Engineer: The surface this antibody Fv covers is a mostly helical patch of a eukaryotic rhamnose mutarotase, mixing acidic and nonpolar side chains around a short loop.

The target sequence is: MAPKRVCQIIRIKPDRLDEYVHLHANAWPGVLETLEQAHFKNYTIHHYAENNLLIAHFTYVGDDWEGDCQKIAENEETRRWWALTDGMQESLVEGATGSGGEKGWWVDLPEVFHFEGSR

The starting binder is: VH: EVQLVESGGGLVQPGGSLRLSCAASGFTFSVSYIHWVRQAPGKGLEWVASIWPSLEDTSYADSVKGRFTISADTSKNTAYLQMNSLRAEDTAVYYCARQLEYDRDHLPHGALGYWGQGTLVTVSS VL: DIQMTQSPSSLSASVGDRVTITCRASQSIRNALAWYQQKPGSAPSLLIYSASNLQSGVPSRFSGSRSGTDFTLTISSLQPEDFATYYCQQGYTGPELTFGQGTKVEIK

The predicted pose of the binder on its target:
């Protein structure tokens, strides 16, 4: 299977940005391990201040996207982490209730261009 | 300069209560993990509790759950450890410590880079 | 709960000796291990974080390594100021930490 490139957006509450950045400077190893075991690579979050956007980007190199996402959502330490970060964010998904909700939390963006380049 | 200064230790009878304070300076207190670590006389280090002050996100060792409460006052840059139902085995020097933060290429993974001087709690039987 | 088993509990060594202290985790903790030095009457001080990274100001004679769930602190040439007690600590489970029981390094 070809790698899946993922790009997602959500709003950050602007008065919570400093806390969000510091919390990630203290990221929990068990949460990071869960992402690694789900085959997530090069996970980066950028911030666009004018629109209060967080932009997440990573490469998924697994073969069961839905199964791997389910394993992340079932992880107790990840759910505890989400309880902290969800309150700092404002979802762009109508009716969303949180990272573990059925409607999702971050908005997935379609890829419109990719250039691999040489290694 | 990061500084952590503990106070409030003393002599207390079993079943009694005591509140420790950790006055912090030199960093953004509200968005840092603050830990209490204790050491009984002649014994090793034991993690007791942690807090992320702005979220009041707390964790406790099993040995103190239900008896100790960690809290913080962000207006005073001070963390507290309320110790109730004290036992002889709670006799220890109590340290306040701050966790290191991410350094570009490596997460410190819960390493405690900054420690106070400690405050002695004696629970006499 | 993750258990950290440190060995030996004590050792005697001479100035100039190579000293090795080990710490075993009861399950995988990846690189989430720190080493501390503590001298009598003082708070612990951080030597190594993330298994092998030297804290600023720590002499290069200290080093750390990992093999699976086994972690090693090495002092390549023991100095008089290195007679102290050493602790390992896991930080894998978020803000919940666990220390090893300590290793006392004494002058022979």
């Amino acid at each position: 299977m070809a790698p899946k490139r993922v790009c997602q957006i959500i709003r950050i509450k602007p008065d919570r940005l400093d806390e969000y950045v510091h919390l990630h400077a203290n990221a929990w190893p068990g949460v990071l391990e869960t992402l690694e075991q789900a085959h997530f690579k090069n996970y980066t979050i950028h911030h666009y201040a004018e629109n209060n956007l967080l932009i997440a980007h990573f490469t998924y190199v697994g073969d069961d996207w839905e199964g791997d996402c389910q394993k992340i959502a079932e992880n107790e330490e990840t759910r505890r982490w989400w309880a902290l970060t969800d309150g700092m964010q404002e979802s762009l998904v109508e009716g969303a209730t949180g990272s573990g909700g059925e409607k999702g939390w971050w908005v997935d963006l379609p890829e419109v261009f990719h250039f691999e380049g040489s290694r | 300069e990061v500084q952590l200064v503990e106070s409030g230790g003393g002599l207390v009878q079993p079943g009694g209560s005591l509140r420790l304070s950790c006055a912090a300076s030199g960093f953004t207190f509200s968005v840092s993990y603050i830990h209490w670590v204790r050491q009984a006389p002649g014994k090793g280090l034991e993690w007791v509790a942690s807090i992320w002050p702005s979220l009041e996100d707390t964790s406790y060792a099993d040995s103190v759950k239900g008896r100790f409460t960690i809290s913080a006052d962000t207006s005073k840059n001070t963390a507290y450890l309320q110790m109730n139902s004290l036992r002889a085995e709670d006799t220890a020097v109590y340290y306040c410590a701050r966790q290191l933060e991410y350094d570009r290429d490596h997460l410190p993974h819960g390493a405690l880079g900054y420690w106070g001087q400690g405050t002695l709690v004696t629970v006499s039987s | 709960d993750i258990q950290m088993t440190q060995s030996p509990s004590s050792l005697s060594a001479s100035v100039g000796d190579r000293v090795t202290i080990t710490c075993r985790a009861s399950q995988s903790i990846r690189n989430a291990l720190a080493w501390y030095q503590q001298k009598p009457g003082s708070a612990p001080s951080l030597l190594i974080y993330s298994a092998s990274n030297l804290q600023s100001g720590v002499p290069s004679r200290f080093s750390g390594s990992r093999s699976g769930t086994d972690f090693t602190l090495t002092i390549s040439s023991l100095q008089p100021e290195d007679f102290a007690t050493y602790y390992c600590q896991q930080g894998y489970t978020g803000p919940e930490l666990t220390f090893g029981q300590g290793t006392k390094v004494e002058i022979k």

Analyst: Every structure and outcome here is computed, with no lab measurement behind it. H: and L: mark the binder's heavy and light chains, target residues have no prefix, and numbering is sequential along each chain. The heavy chain mainly covers E19 through W28, and the light chain P29 through E36.

Engineer: Does a mutant with H:W52Y, H:S54R and L:Y92I bind more tightly or more loosely than the start?

Analyst: More loosely, the prediction says. H:W52 in CDR-H2 lies against H22, L23 and N26 and, like H:S54, hydrogen-bonds to E19. L:Y92 in CDR-L3 covers P29, G30 and E33. The mutant has no reliable pose, and no single substitution can be blamed.

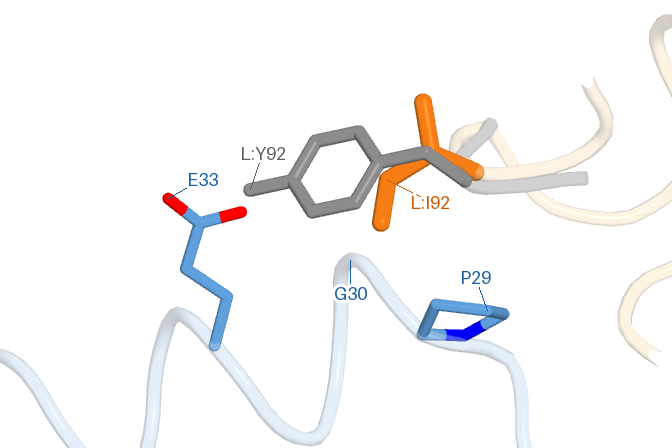
L:Y92I near target P29, G30 and E33, with the old side chain gray, the new one orange and target residues blue. The close-ups each come from a single predicted structure, whose polar contacts are dashed; the discussion ignores those that don't recur across predictions.

Engineer: Is H:Y33R predicted to strengthen or weaken binding?

Analyst: To weaken it. H:Y33 in CDR-H1 rests on the target's loop at N26 and W28 and hydrogen-bonds to W28. With arginine the placement is uncertain. A flexible, charged chain probably cannot replace the flat ring and its hydroxyl.

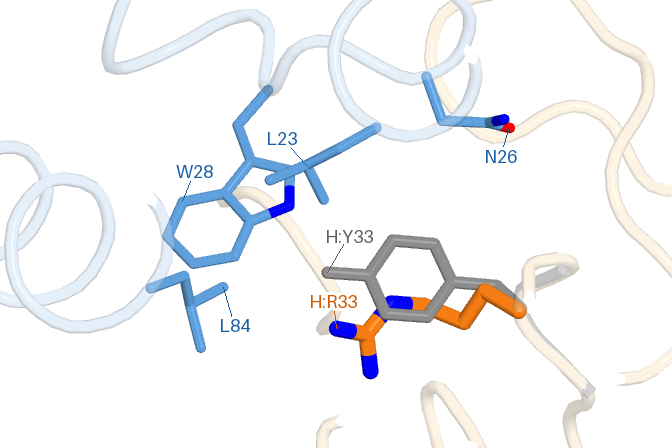
H:Y33R near target L23, N26, W28 and L84.

Engineer: Does the binder do better with H:Y33N and L:R30F?

Analyst: No, it is predicted to do worse, with no dependable pose. Asparagine is much shorter than tyrosine, and phenylalanine cannot make the salt bridges from L:R30, in CDR-L1, to E33 and E36. Either could matter.

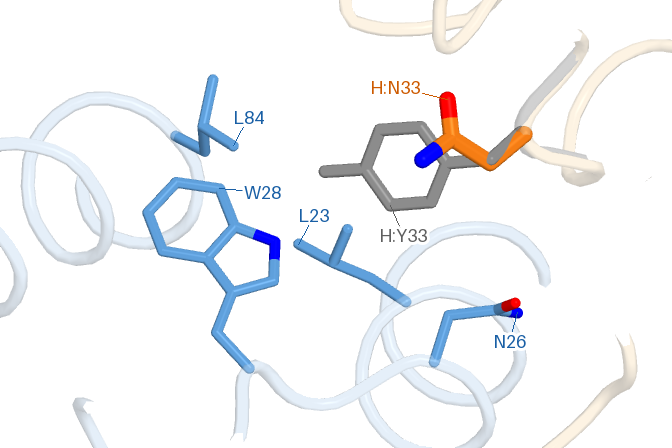
H:Y33N, laid onto the earlier pose, near target L23, N26, W28 and L84.

Engineer: Would H:W52V make a stronger or weaker binder?

Analyst: Weaker, as modelled, and its position on the target is unresolved. Valine is probably too small to span H22 and L23 as tryptophan does.

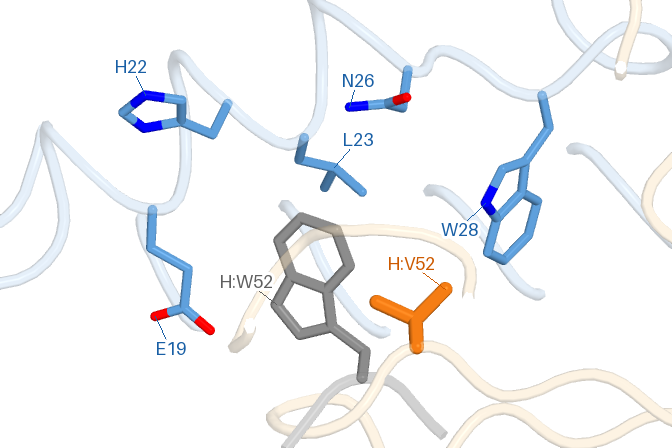
H:W52V near target E19, H22, L23, N26 and W28.

Engineer: Say whether H:Y33K raises binding.

Analyst: It doesn't; predicted binding falls, and no clear pose emerges. Like arginine, lysine offers length and charge where N26 and W28 seem to favor a ring.

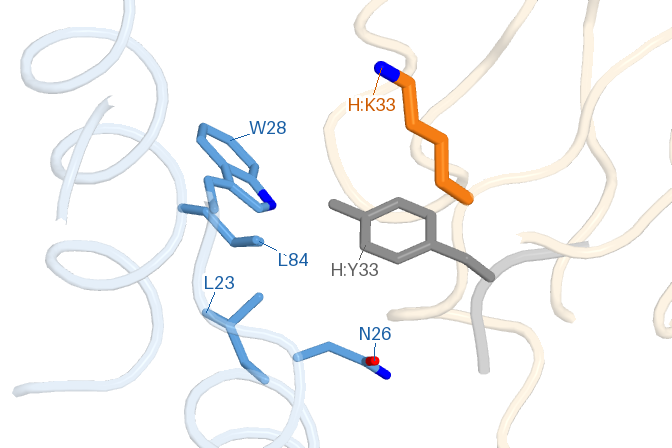
H:Y33K near target L23, N26, W28 and L84.

Engineer: Is binding tighter or looser with L:Y92N?

Analyst: Looser in the prediction, with no settled placement. Asparagine could in principle keep the backbone hydrogen bond to G30, so losing the ring against P29 and E33 is the likelier cause.

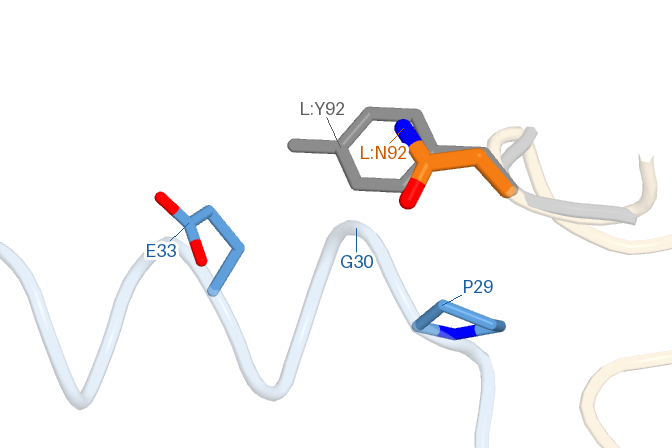
L:Y92N, laid onto the earlier pose, near target P29, G30 and E33.

Engineer: Do H:S54R and H:L55I together strengthen or weaken binding?

Analyst: They are predicted to weaken it, leaving the pose in doubt. Arginine might pair with E19 but is far larger than the serine bonded there. Isoleucine branches earlier than H:L55, which fits against E19, L84 and M88. Their effects cannot be separated.

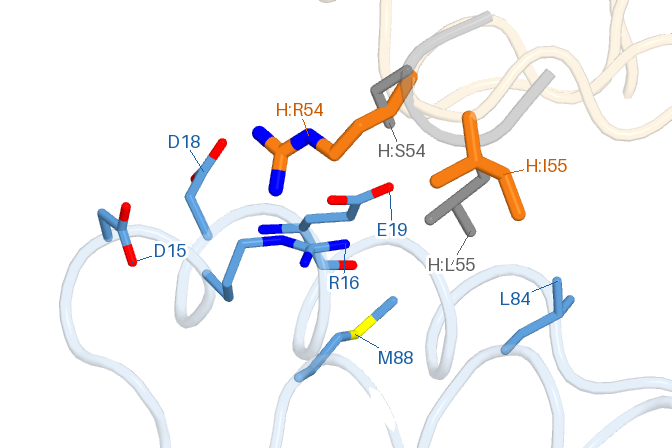
H:L55I and H:S54R, laid onto the earlier pose, near target D15, R16, D18, E19, L84 and M88.

Engineer: Does it bind better with L:Y92F?

Analyst: Yes, far better by prediction, and this becomes the best design so far. Phenylalanine keeps the contacts with P29, G30 and E33, including the backbone hydrogen bond. Elsewhere, H:E101 loses its hydrogen bond to N26 and H:H109 loosens from P29. The contacts don't explain the gain, though the site may prefer a ring without a hydroxyl.

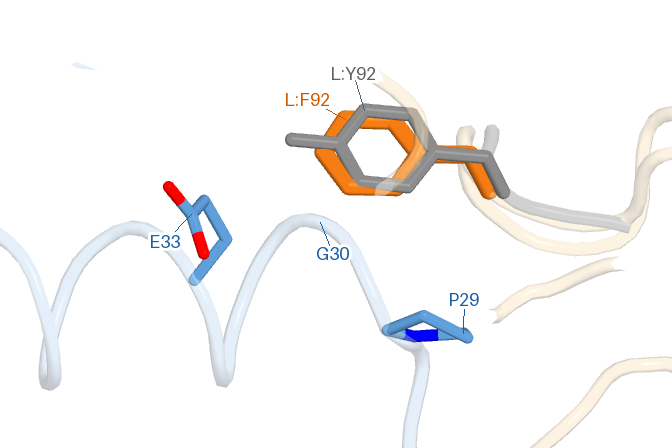
L:Y92F near target P29, G30 and E33.

Engineer: Adding H:V31P, H:Y102F and L:G91F to that, is the result stronger or weaker?

Analyst: Weaker, as computed. L:F91 gains packing on P29, but H:P31 keeps H22 while losing E19, and H:F102 in CDR-H3 touches A25 without the earlier backbone hydrogen bond. The hydrogen bonds from H:Y33 to W28 and H:W52 to E19 also go, and L:E96 approaches the like-charged E77. The whole interface seems to shift.

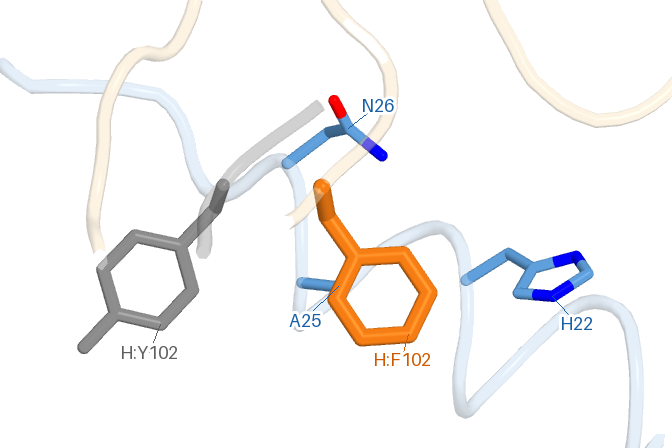
H:Y102F near target H22, A25 and N26, with the old binder laid onto the new pose.

Engineer: Say whether H:D57L, H:L107M and H:H109F raise binding.

Analyst: They do in the prediction, and all three carry forward. H:L57 stays on L84 but gives up aspartate's salt bridge to R80, and neighboring hydrogen bonds to R80 go too. In CDR-H3, H:M107 reaches L32 and H:F109 settles on P29, where their predecessors made little steady contact. H:E101 regains its bond to N26. Nonpolar packing plausibly outweighs the polar losses, though the credit is shared.

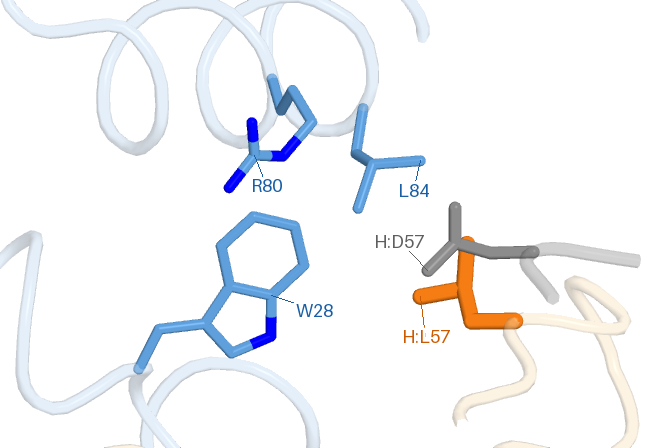
H:D57L near target W28, R80 and L84.

Engineer: Does a mutant with H:E101Y, L:R30K and L:G94Y bind more tightly or more loosely than the best design so far?

Analyst: Far more loosely, as modelled. L:Y94 gains contact from N26 through P29, including hydrogen bonds to the loop's backbone. But H:Y101 lies on H22 and A25 without bonding to N26, L:K30 pairs with E33 but not E36, and L:F92 leaves E33. The added contact apparently cannot repay those losses.

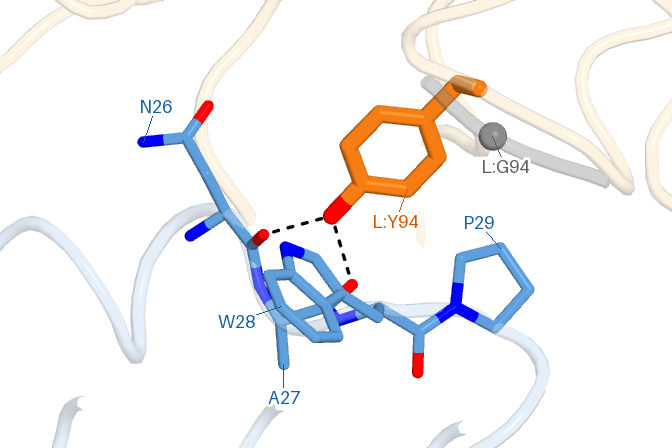
L:G94Y near target N26, A27, W28 and P29.

Engineer: Are H:Y33N and H:L55I predicted to strengthen or weaken binding?

Analyst: To weaken it greatly, with no trustworthy pose. The pair removes the tyrosine bonded to W28 and reshapes the leucine against E19 and L84. Neither substitution has appeared alone, so their shares are unknown.

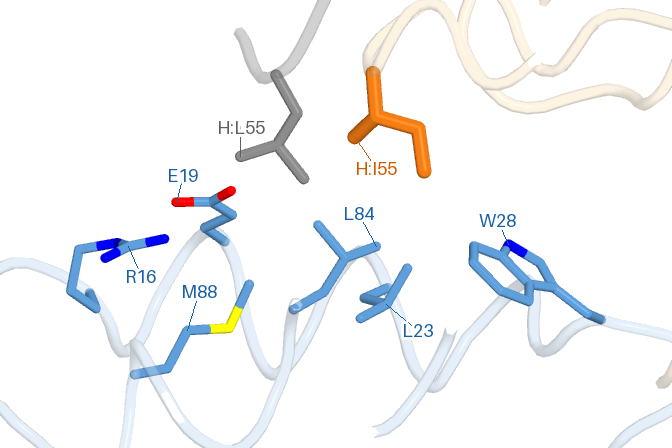
H:L55I near target R16, E19, L23, W28, L84 and M88.

Engineer: Does it bind better with H:Q99K and L:G91R?

Analyst: No, far worse by prediction, and it cannot be placed reliably. H:Q99 only grazes N26, as L:G91 does P29. Long, positively charged side chains may crowd these spots, with no acidic partner in that stretch of the target.

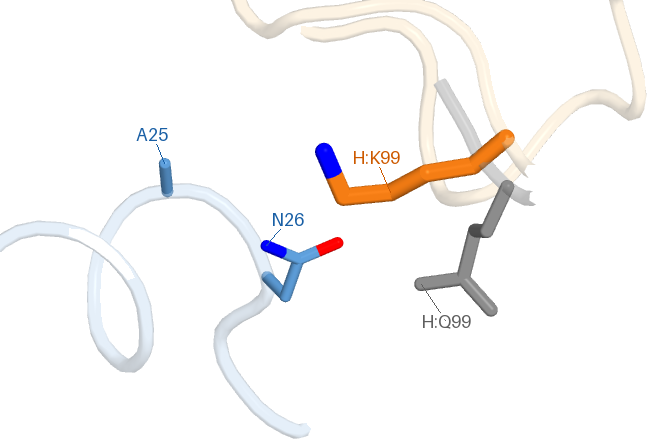
H:Q99K, laid onto the earlier pose, near target A25 and N26.

Engineer: Would H:S54V make it stronger or weaker?

Analyst: Much weaker, as computed, with no convincing pose. Valine lacks serine's hydroxyl and puts a branched nonpolar group beside the E19 carboxylate. That suggests this small hydrogen-bond donor matters considerably.

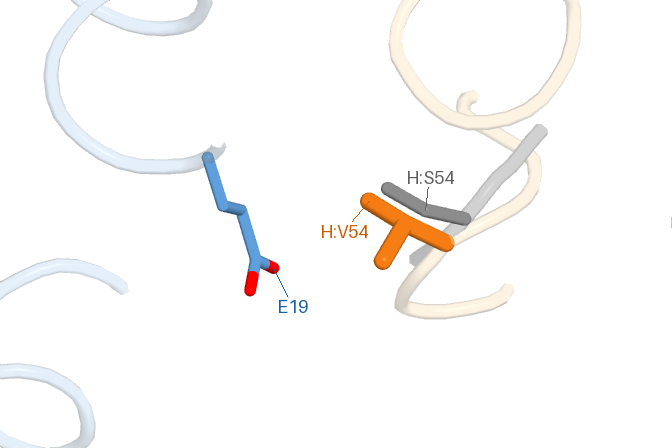
H:S54V near target E19.

Engineer: Say whether H:L55F with H:L100F raises binding.

Analyst: It doesn't; predicted binding drops sharply and the pose becomes uncertain. H:L55 sits against E19 and L84, while H:L100 only brushes N26. Extra bulk at either could disturb the fit, but that is a guess.

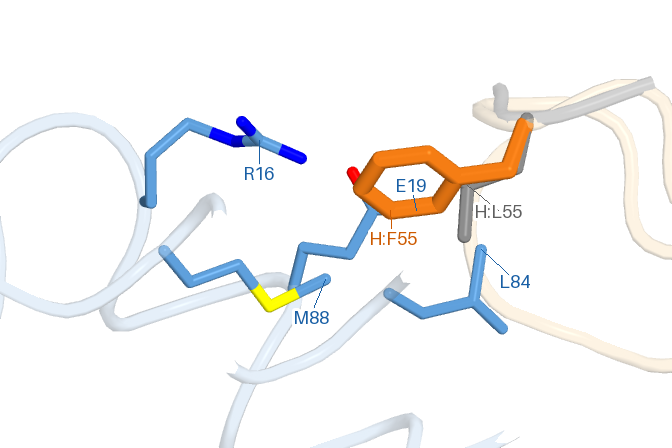
H:L55F, laid onto the earlier pose, near target R16, E19, L84 and M88.

Engineer: Is binding tighter or looser with H:W52F and H:T58I?

Analyst: Tighter in the prediction, so both join the best design so far. H:F52 keeps H22 and L23 but gives up the N26 contact and the hydrogen bond to E19. H:L55 shifts from L84 onto L23 and M88. A smaller ring may let CDR-H2 seat better. Position 58 makes no steady contact before or after, though it could contribute indirectly.

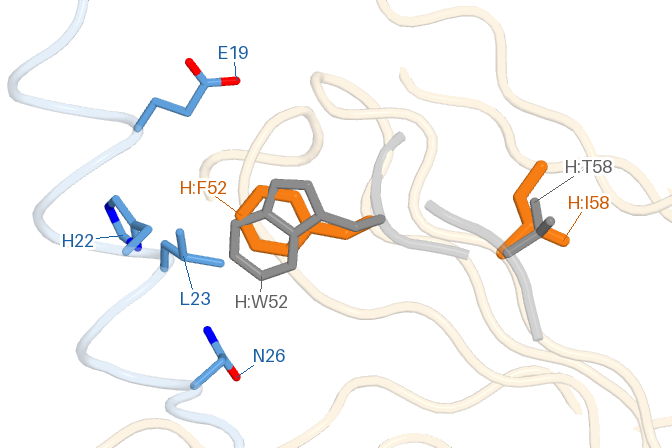
H:W52F and H:T58I near target E19, H22, L23 and N26.

Engineer: Do H:L55F, H:Y102K and H:F109S strengthen or weaken binding?

Analyst: They are predicted to weaken it greatly. H:F55 keeps leucine's partners, and H:K102 keeps the packing and backbone bond at A25. H:S109, however, loses L32 and scarcely reaches P29, while H:F52 leaves L23 and H:E101 loses its bond to N26. Removing the ring at 109 is a plausible cause, but it is not isolated.

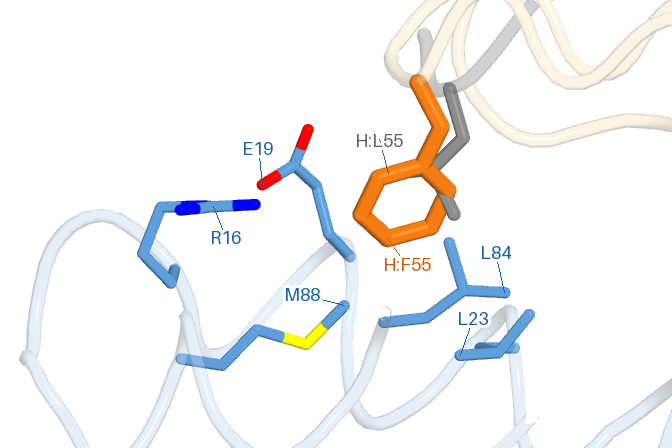
H:L55F near target R16, E19, L23, L84 and M88.

Engineer: Which design comes out best overall?

Analyst: The one carrying L:Y92F, H:D57L, H:L107M, H:H109F, H:W52F and H:T58I. It has a confidently modelled interface and is predicted to bind far better than the start.

Its sequence is: VH: EVQLVESGGGLVQPGGSLRLSCAASGFTFSVSYIHWVRQAPGKGLEWVASIFPSLELISYADSVKGRFTISADTSKNTAYLQMNSLRAEDTAVYYCARQLEYDRDHMPFGALGYWGQGTLVTVSS VL: DIQMTQSPSSLSASVGDRVTITCRASQSIRNALAWYQQKPGSAPSLLIYSASNLQSGVPSRFSGSRSGTDFTLTISSLQPEDFATYYCQQGFTGPELTFGQGTKVEIK

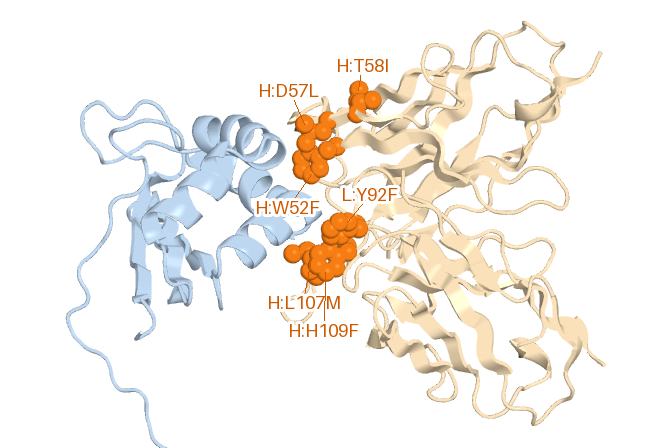
The final complex, with the target pale blue, the binder pale orange and side chains that differ from the start as orange spheres.

Engineer: What does this target want from a binder?

Analyst: The predictions favor nonpolar packing held in place by specific polar contacts. Single substitutions give the clearest evidence: tyrosine at H:33 for N26 and W28, serine at H:54 for E19, an aromatic ring at H:52 over H22 and L23, and phenylalanine at L:92 beside E33.

Combined substitutions suggest leucine at H:55 against L23 and M88, leucine at H:57 on L84, and methionine at H:107 with phenylalanine at H:109 over L32 and P29. They also support keeping H:Q99 and H:E101 at N26, the H:Y102 backbone bond to A25, and L:R30 between E33 and E36.

The predictions disfavor long positive side chains at H:33, valine at H:52 or H:54, and asparagine at L:92. New bulk at L:91 or L:94 also warrants caution, since the mutants that gain contact there lose established bonds elsewhere.